Student: A proline in a loop, flanked by a glutamine and a glycine, marks this site. The target is the biotin carboxyl carrier subunit of acetyl-CoA carboxylase from Candidatus Verstraetearchaeota: MLSPITTVRSTTTATPVSTPTGVSGIPGSTTEVGGVIKAAMPGTVMSIKVKVGDVVKEGDVVLTLETMKMENPIKANKGGKIKEIKVQPGKFVNVGDPLIVIE

The starting antibody Fv has a heavy chain (HC) and a light chain (LC), each numbered sequentially: VH: EVQLVESGGGLVKPGGSLKLSCTASGFTFSSSFMSWVRQTPEKRLEWVAFIIPDGSQTYYPDTVKGRFTISRDNAENTLYLQMSSLKSEDTAIYYCARTHRTPFDYWGLGTTLTVSS VL: DIQMTQSPSSLSASLGGRVTITCKASQDISKDLAWYQHKPGKGPRLLIHYASKLQPGIPSRFSGSGSGRDYSFSISNLEPEDVATYYCLQNYRGYSFGAGTKLELK

Backbone model:
């Protein structure tokens, strides 16, 4: 069997996603229920800067996304522990697609 | 039209080394994610290497990590796979594959590596 | 990591008929599932990505569905050019292919 991959996604135990309801109409904002970082624009994941279990602060870069040929940092929307990484480098995402879950 | 042309396959003894090349045309190579995927004699497909567009990040499965190195020359529209410490299990047809919005959306015709005593 | 169990390993069907191939992932892959056609002497051809989205230029007689761990791929109105081996791929975490399904015509 092929064993995929050495991305940060594959080195940790997967846990169930906790996806609290967010403030209406503001994806990725820092709210009590906003622990899910979502894509604000269509783009392709370039690199992932964290692994499951890492503790981050609001504003820490967690991944980079290429949009319109520019690599843009995507930042944590709250402090906490990385619970799940839902993407990998090379994945194309659309607006609203979940990227990373912080608990 | 998108074209990917692999070359450099051959017969190598166990423990040996070989470098594969893949030339690309018909798309903006420097904007694409690139991979090597191999087909074993048993007809299984196995991903073996992945590189992001600017070449600064590379990824491998555990089966080849430390033995294979993917690289790219964006000025020459060429992808490489340097293989060392080759094993009989590495015998396969090696494909160059592109990812642009969708996974492995174009593949070459492949180049064959045989590792045999 | 993620294992893909593809069934059946081979199929024989008549022109104009319909076939279905399945892939089951060892864990939820959130529809990050693609289907490829592979003919001898050629590279694989991407048919479907994200479980059900047809690539440009692929005939609508090819279809895919599924979610979670369970995915299906169907070809209707079989034609001679459909003789090939078909593979699923998960791209949720790394890359894993199913073992393939060889399709032959009766």
């Amino acid at each position: 069997m092929l064993s995929p991959i050495t991305t940060v996604r594959s080195t940790t135990t997967a846990t169930p996603v906790s996806t609290p309801t967010g403030v209406s109409g503001i994806p990725g904002s820092t709210t009590e229920v906003g622990g899910v970082i979502k894509a604000a624009m269509p783009g392709t994941v370039m690199s992932i800067k964290v692994k499951v279990g890492d503790v981050v602060k609001e504003g820490d870069v967690v991944l980079t996304l290429e949009t319109m040929k520019m690599e843009n940092p995507i930042k944590a929307n709250k402090g906490g522990k990385i619970k799940e990484i839902k993407v990998q480098p090379g994945k194309f995402v659309n607006v609203g697609d979940p990227l990373i879950v912080i608990e | 039209e998108v074209q990917l042309v692999e070359s450099g396959g051959g017969l190598v003894k166990p423990g040996g080394s070989l470098k594969l090349s893949c030339t690309a045309s018909g798309f903006t190579f420097s904007s694409s994610f690139m991979s090597w995927v191999r087909q074993t004699p048993e007809k299984r497909l196995e991903w073996v290497a992945f590189i992001i567009p600017d070449g600064s990040q590379t990824y491998y499965p555990d089966t080849v990590k430390g033995r294979f190195t993917i690289s790219r020359d964006n000025a020459e529209n060429t992808l490489y796979l340097q293989m060392s410490s080759l094993k009989s299990e590495d015998t396969a047809i090696y494909y160059c594959a592109r990812t642009h919005r969708t996974p492995f959306d174009y593949w070459g015709l492949g180049t064959t590596l045989t590792v045999s005593s | 990591d993620i294992q893909m169990t593809q069934s059946p390993s081979s199929l024989s069907a008549s022109l104009g008929g319909r076939v279905t191939i399945t892939c089951k992932a060892s864990q939820d892959i959130s529809k990050d599932l693609a289907w490829y056609q592979h003919k001898p002497g050629k590279g694989p051809r991407l048919l479907i990505h994200y479980a059900s989205k047809l690539q440009p230029g692929i005939p609508s007689r090819f279809s895919g569905s599924g979610s979670g761990r369970d995915y299906s791929f169907s070809i209707s109105n079989l034609e001679p050019e459909d003789v090939a081996t078909y593979y699923c791929l998960q791209n949720y975490r790394g890359y894993s292919f199913g073992a393939g399904t060889k399709l032959e015509l009766k």

Tutor: That is the target's Pro89, between Gln88 and Gly90. Every structure and binding verdict here is computed, not measured.

Student: How does binding shift with HC Phe50Met and Tyr59Asn plus LC Asp32Phe and Tyr95Thr?

Tutor: Sharply downward, in the prediction, and no reliable pose emerges. HC Phe50 and Tyr59 normally rest against the target's Pro89, while LC Asp32 forms a salt bridge with its Lys91. Removing those rings and that charge together probably costs too much.

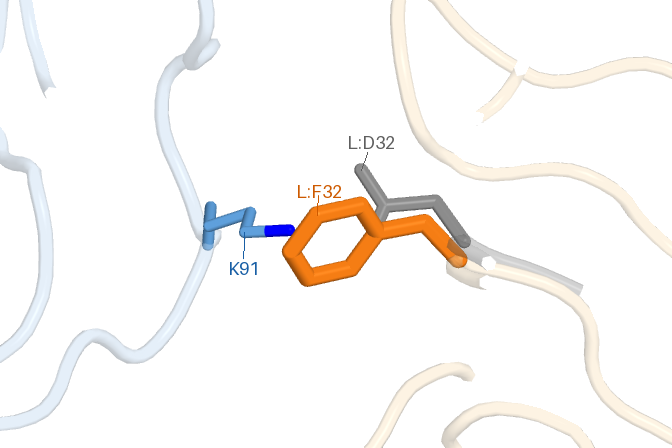
LC Asp32Phe, laid onto the earlier pose near Lys91, with the old side chain gray, the new orange and the target blue. Only one of the repeated predictions is pictured each time, with dashes for its possible hydrogen bonds; the text counts only contacts that most of the models share.

Student: Before I order HC Thr99Gln with LC Ser30Asp and Arg93Asp, do they hurt binding?

Tutor: No, they are predicted to help, and this becomes the current lead. In CDR-H3, threonine only grazes the target's Gly90, whereas the longer glutamine hydrogen-bonds to its backbone. The aspartates make little contact, though they may suit the target's nearby positive charges. This step cannot divide the credit.

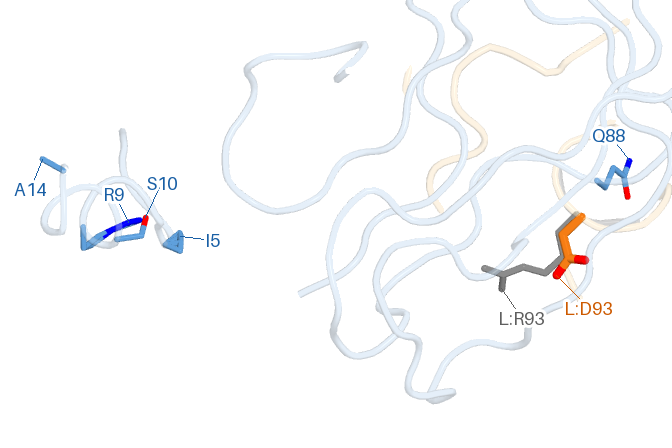
LC Arg93Asp, with target residues including Arg9 and Gln88.

Student: Do HC Phe33Leu and Arg101Leu with LC Gly94Lys and Tyr95Arg impair binding?

Tutor: Yes, predicted binding is badly impaired. HC Phe33 spans the target's Thr44, Met46 and Gly90, but leucine keeps only Met46. HC Leu101 gives up arginine's contact with the target's Phe92. New hydrogen bonds, including LC Arg95 to the target's Pro89 backbone, apparently cannot compensate.

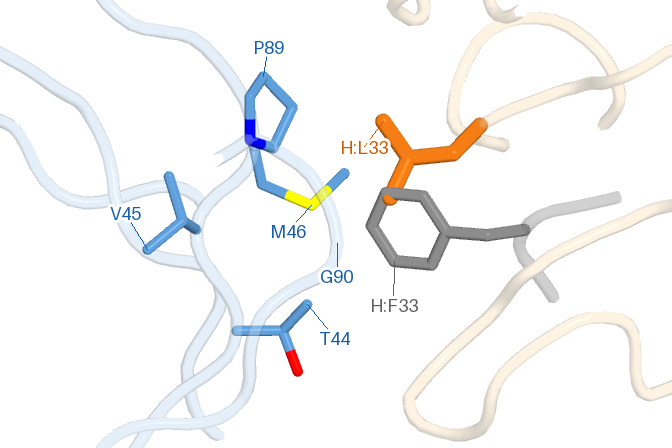
HC Phe33Leu, with target residues including Thr44, Met46 and Gly90.

Student: Does LC Gly94Leu hold the target more tightly?

Tutor: Seemingly yes, by prediction, so it joins the current lead. This CDR-L3 position keeps its backbone hydrogen bond to the target's Gln88 and adds a side chain against Thr7. The pose also moves: HC Phe33 and Ile52 reach the target's Pro89, and HC Gln57 bonds to its Ile48 backbone. Some of the benefit may therefore be indirect.

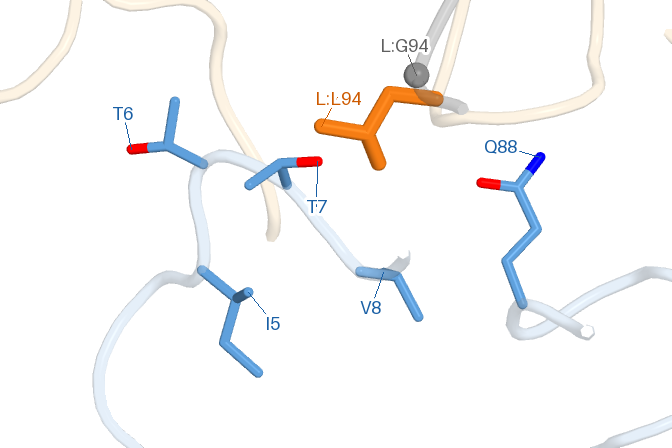
LC Gly94Leu near the target's Thr7 and Gln88, with the old binder laid onto the new pose.

Student: Are HC Gln57Val, Tyr59Phe and Arg101Thr with LC Leu94Ser an upgrade or a downgrade?

Tutor: A large predicted downgrade, with no trustworthy pose. Valine lacks the amide that HC Gln57 offers the target's Ile48, and the shorter threonine and serine may fall short of its Phe92 and Thr7.

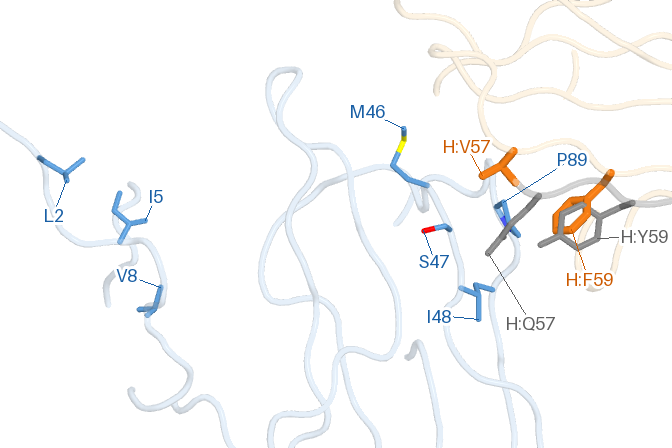
HC Tyr59Phe and Gln57Val, with target residues including Val8, Ser47, Ile48 and Pro89.

Student: Does binding shift with LC Leu33Val?

Tutor: Not appreciably in the model, although the pose moves. Neither side chain at this CDR-L1 position steadily touches the target. The current lead stays.

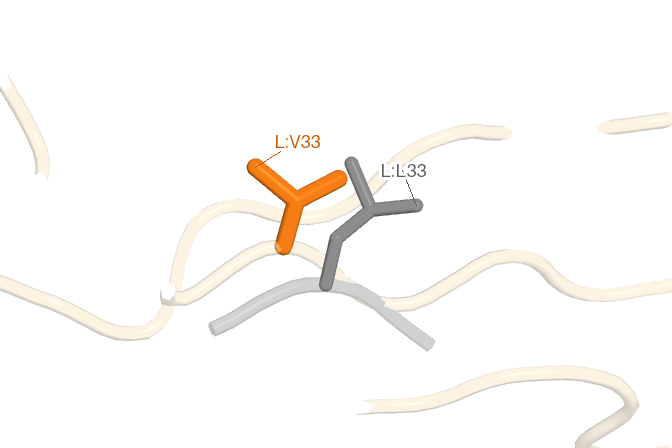
LC Leu33Val, with no target residue close enough to draw.

Student: If I order HC Ile52Leu with LC Asn91Arg and Leu94Ile, does binding suffer?

Tutor: Yes, severely by prediction, and the pose is unresolved. HC Ile52 lies against the target's Pro89, while LC Asn91 and Leu94 make backbone hydrogen bonds with its Gln88. A bulky, positive arginine near the target's Lys91 is one suspect, but the altered branching of the other side chains could also matter.

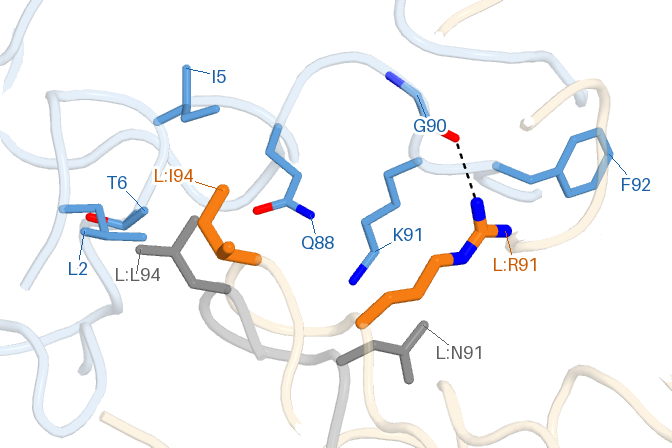
LC Leu94Ile and Asn91Arg, with target residues including Gln88 and Lys91.

Student: Does HC Thr58Ile impair binding?

Tutor: No, predicted binding is left intact. Threonine skims the target's Ser3, Pro4 and Ile5, and isoleucine settles against Pro4. That extra contact brings no clear gain, so it is not kept.

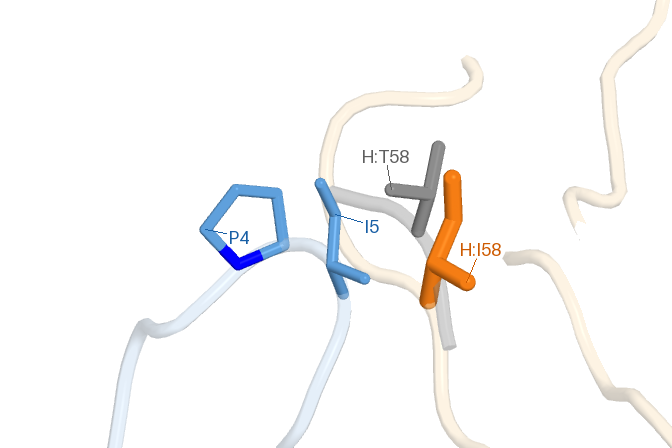
HC Thr58Ile beside the target's Pro4 and Ile5.

Student: Does HC Phe33Leu with LC Asp32Asn and Tyr92Leu grip more tightly?

Tutor: Seemingly not; the predicted grip loosens greatly, leaving no dependable pose. In the current lead, LC Asp32 pairs with the target's Arg9 and Lys91, and LC Tyr92 lies along Arg9. Neutral asparagine cannot form salt bridges, and leucine lacks the flat face of either aromatic it replaces.

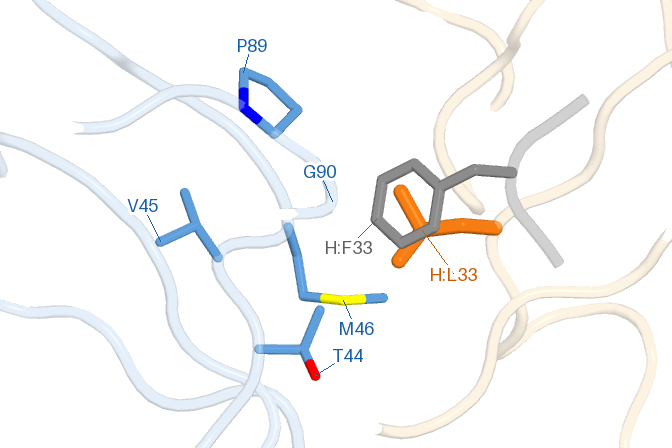
HC Phe33Leu, with target residues including Thr44, Met46 and Pro89.

Student: Upgrade or downgrade: HC Ser56Thr and Arg101Lys with LC Tyr92Leu and Tyr95Asn?

Tutor: A steep computed downgrade. LC Leu92 loses tyrosine's packing and backbone hydrogen bond with the target's Arg9. HC Lys101 merely brushes the target's Phe92, suggesting that charge alone cannot replace arginine's broad, flat tip. The other positions have only faint contacts to lose.

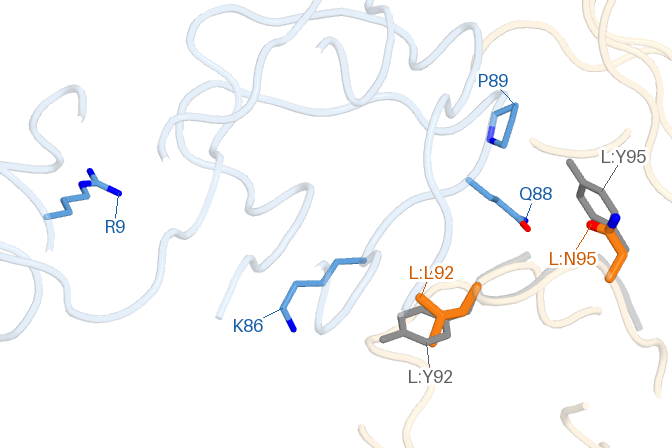
LC Tyr92Leu and Tyr95Asn, with the target's Arg9, Lys86, Gln88 and Pro89.

Student: Which way does binding move with HC Phe50Tyr and Arg101Trp plus LC Leu94Phe?

Tutor: Downward, the model says. HC Tyr50 adds a hydrogen bond to the target's Pro89 backbone, but HC Trp101 leaves its Phe92, and LC Phe94 trades packing against its Thr7 for Gln88. Larger rings do not guarantee a better fit.

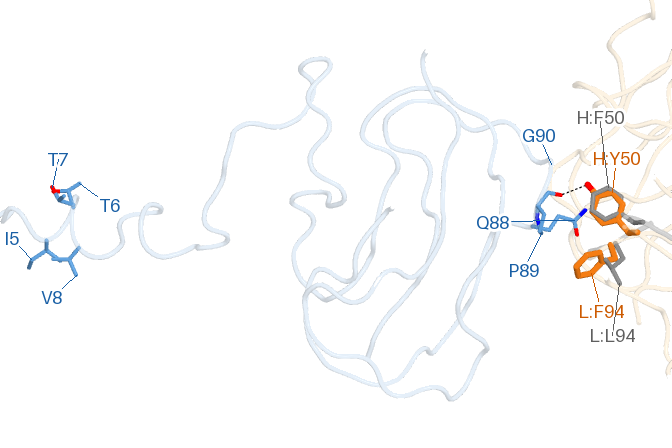
LC Leu94Phe and HC Phe50Tyr, with target residues including Thr7, Gln88 and Pro89.

Student: Before HC Ile52Val, Ser56Thr and Thr58Tyr go on the order sheet, do they hurt?

Tutor: Yes, binding is expected to suffer. The pose moves, and HC Tyr58 finds no steady partner, but HC Val52 still meets the target's Pro89. The contacts do not really explain the drop.

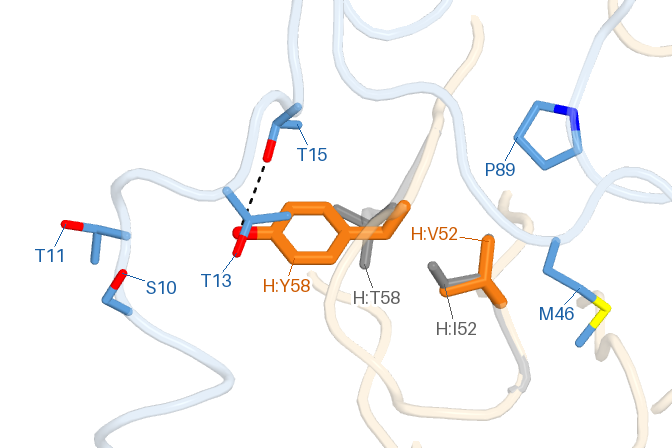
HC Thr58Tyr and Ile52Val, with target residues including Met46 and Pro89, and the old binder laid onto the new pose.

Student: Is binding impaired by HC Pro53Ile with LC Tyr92Phe, Leu94His and Tyr95Glu?

Tutor: Yes, heavily, as modelled. HC Ile53 preserves contact with the target's Met46, but CDR-L3 lets go. LC Phe92 loses the target's Arg9, and LC His94 loses both its Thr7 and the hydrogen bond to its Gln88.

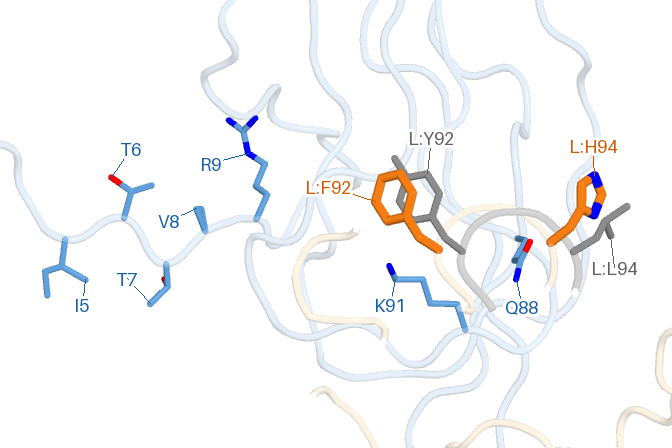
LC Tyr92Phe and Leu94His, with target residues including Thr7, Arg9 and Gln88.

Student: Does HC Thr102Val hold on more tightly?

Tutor: Seemingly not; the predicted grip stays similar. Neither residue at this CDR-H3 position has a steady target contact, and the current lead is unchanged.

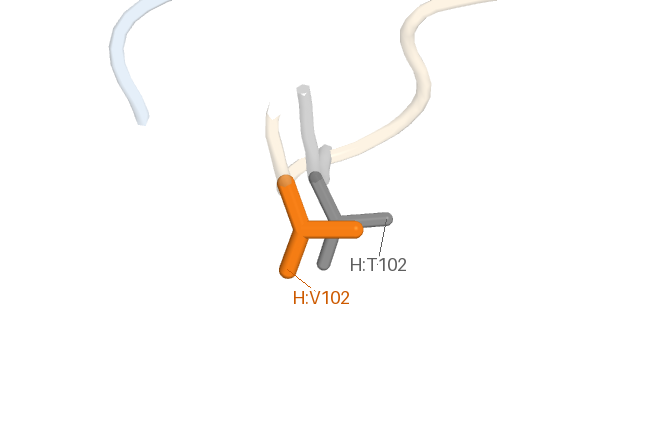
HC Thr102Val, with no target residue within drawing range.

Student: Are HC Ser32Ala, Ile52Phe and Thr102Val with LC Asn91Asp an upgrade or a downgrade?

Tutor: A predicted upgrade, and all are carried into the current lead. HC Phe52 covers the target's Met46 as well as Pro89. LC Asp91 keeps the backbone bond to the target's Gln88 and puts negative charge near its Lys91. Either could help, while HC Ala32 and Val102 stay off the interface. Meanwhile, HC Gln57 switches its hydrogen bond to the target's Ser47, and HC Tyr59 leaves Pro89.

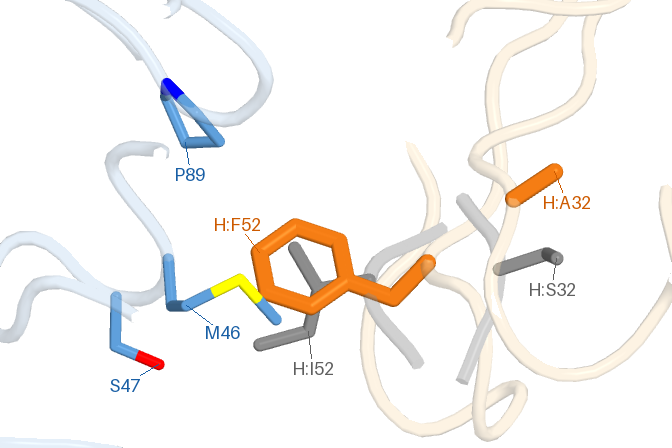
HC Ile52Phe and Ser32Ala, with the target's Met46, Ser47 and Pro89.

Student: How does binding shift with HC Gln99Thr plus LC Asp91Asn, Asp93Lys and Leu94Gly?

Tutor: It is computed to shift downward. HC Thr99 loses the hydrogen bond to the target's Gly90. LC Asp93 lies against the target's Arg9, which lysine plausibly repels, and the bonds from LC Asp32 and Tyr92 to that arginine disappear too.

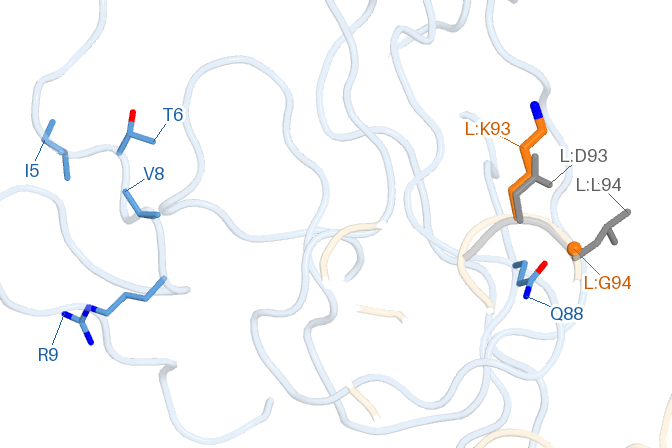
LC Asp93Lys and Leu94Gly, with target residues including Arg9 and Gln88.

Student: Before I order HC Phe33Arg and Arg101Lys with LC Asp30Glu and Asp93Leu, do they hurt binding?

Tutor: Yes, predicted binding suffers greatly, and no pose is credible. HC Arg33 would put a charge where the phenyl ring covers the target's Met46 and Pro89, and LC Leu93 removes an acid beside its Arg9. Neither can be blamed alone.

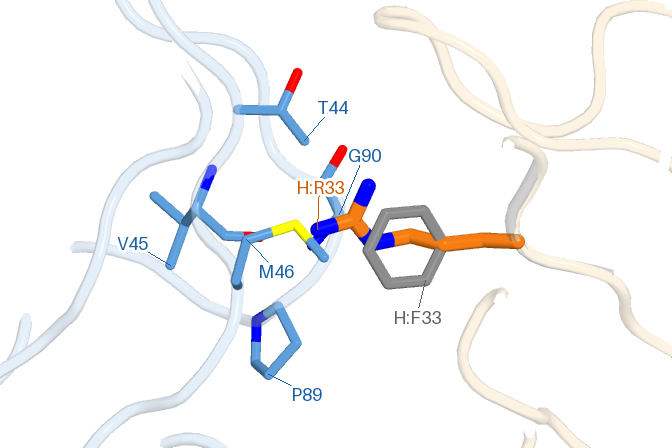
HC Phe33Arg, laid onto the earlier pose, with target residues including Thr44, Met46 and Pro89.

Student: Which design comes out best overall?

Tutor: The one carrying HC Ser32Ala, Ile52Phe, Thr99Gln and Thr102Val with LC Ser30Asp, Asn91Asp, Arg93Asp and Gly94Leu. It is predicted to bind far better than the start, with moderate confidence in its interface: VH: EVQLVESGGGLVKPGGSLKLSCTASGFTFSSAFMSWVRQTPEKRLEWVAFIFPDGSQTYYPDTVKGRFTISRDNAENTLYLQMSSLKSEDTAIYYCARQHRVPFDYWGLGTTLTVSS VL: DIQMTQSPSSLSASLGGRVTITCKASQDIDKDLAWYQHKPGKGPRLLIHYASKLQPGIPSRFSGSGSGRDYSFSISNLEPEDVATYYCLQDYDLYSFGAGTKLELK

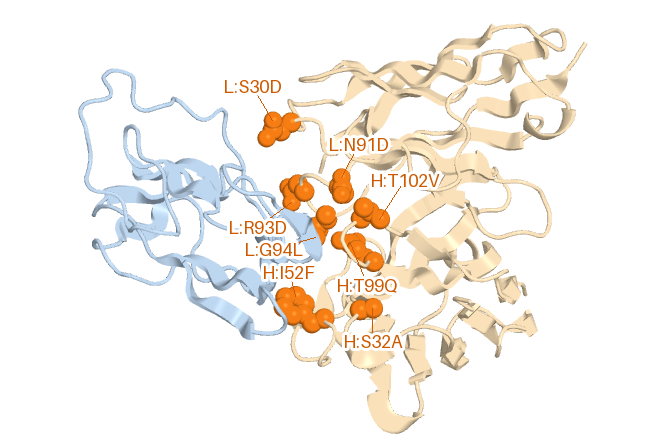
The final complex, with the target pale blue, the binder pale orange and the mutated side chains as orange spheres.

Student: What does this target want from a binder?

Tutor: The predictions favor phenylalanines at HC 33 and 52 over the target's Met46 and Pro89. They favor glutamines at HC 57 and 99 for hydrogen bonds to its Ser47 and Gly90, with HC Tyr59 against its Val8 and HC Arg101 against its Phe92.

Around the target's Arg9 and Lys91, they favor LC Tyr92 and aspartates at LC 32, 91 and 93. LC 91 and 94 make backbone hydrogen bonds with the target's Gln88. Leucine at LC 94 is the only gain shown in isolation, although its Thr7 contact is absent from the final pose.

They argue against replacing HC Phe33, HC Arg101 or LC Tyr92, and against removing acids or adding positive charge near the target's Arg9 and Lys91. Those warnings come from combined mutations, so each is an inference.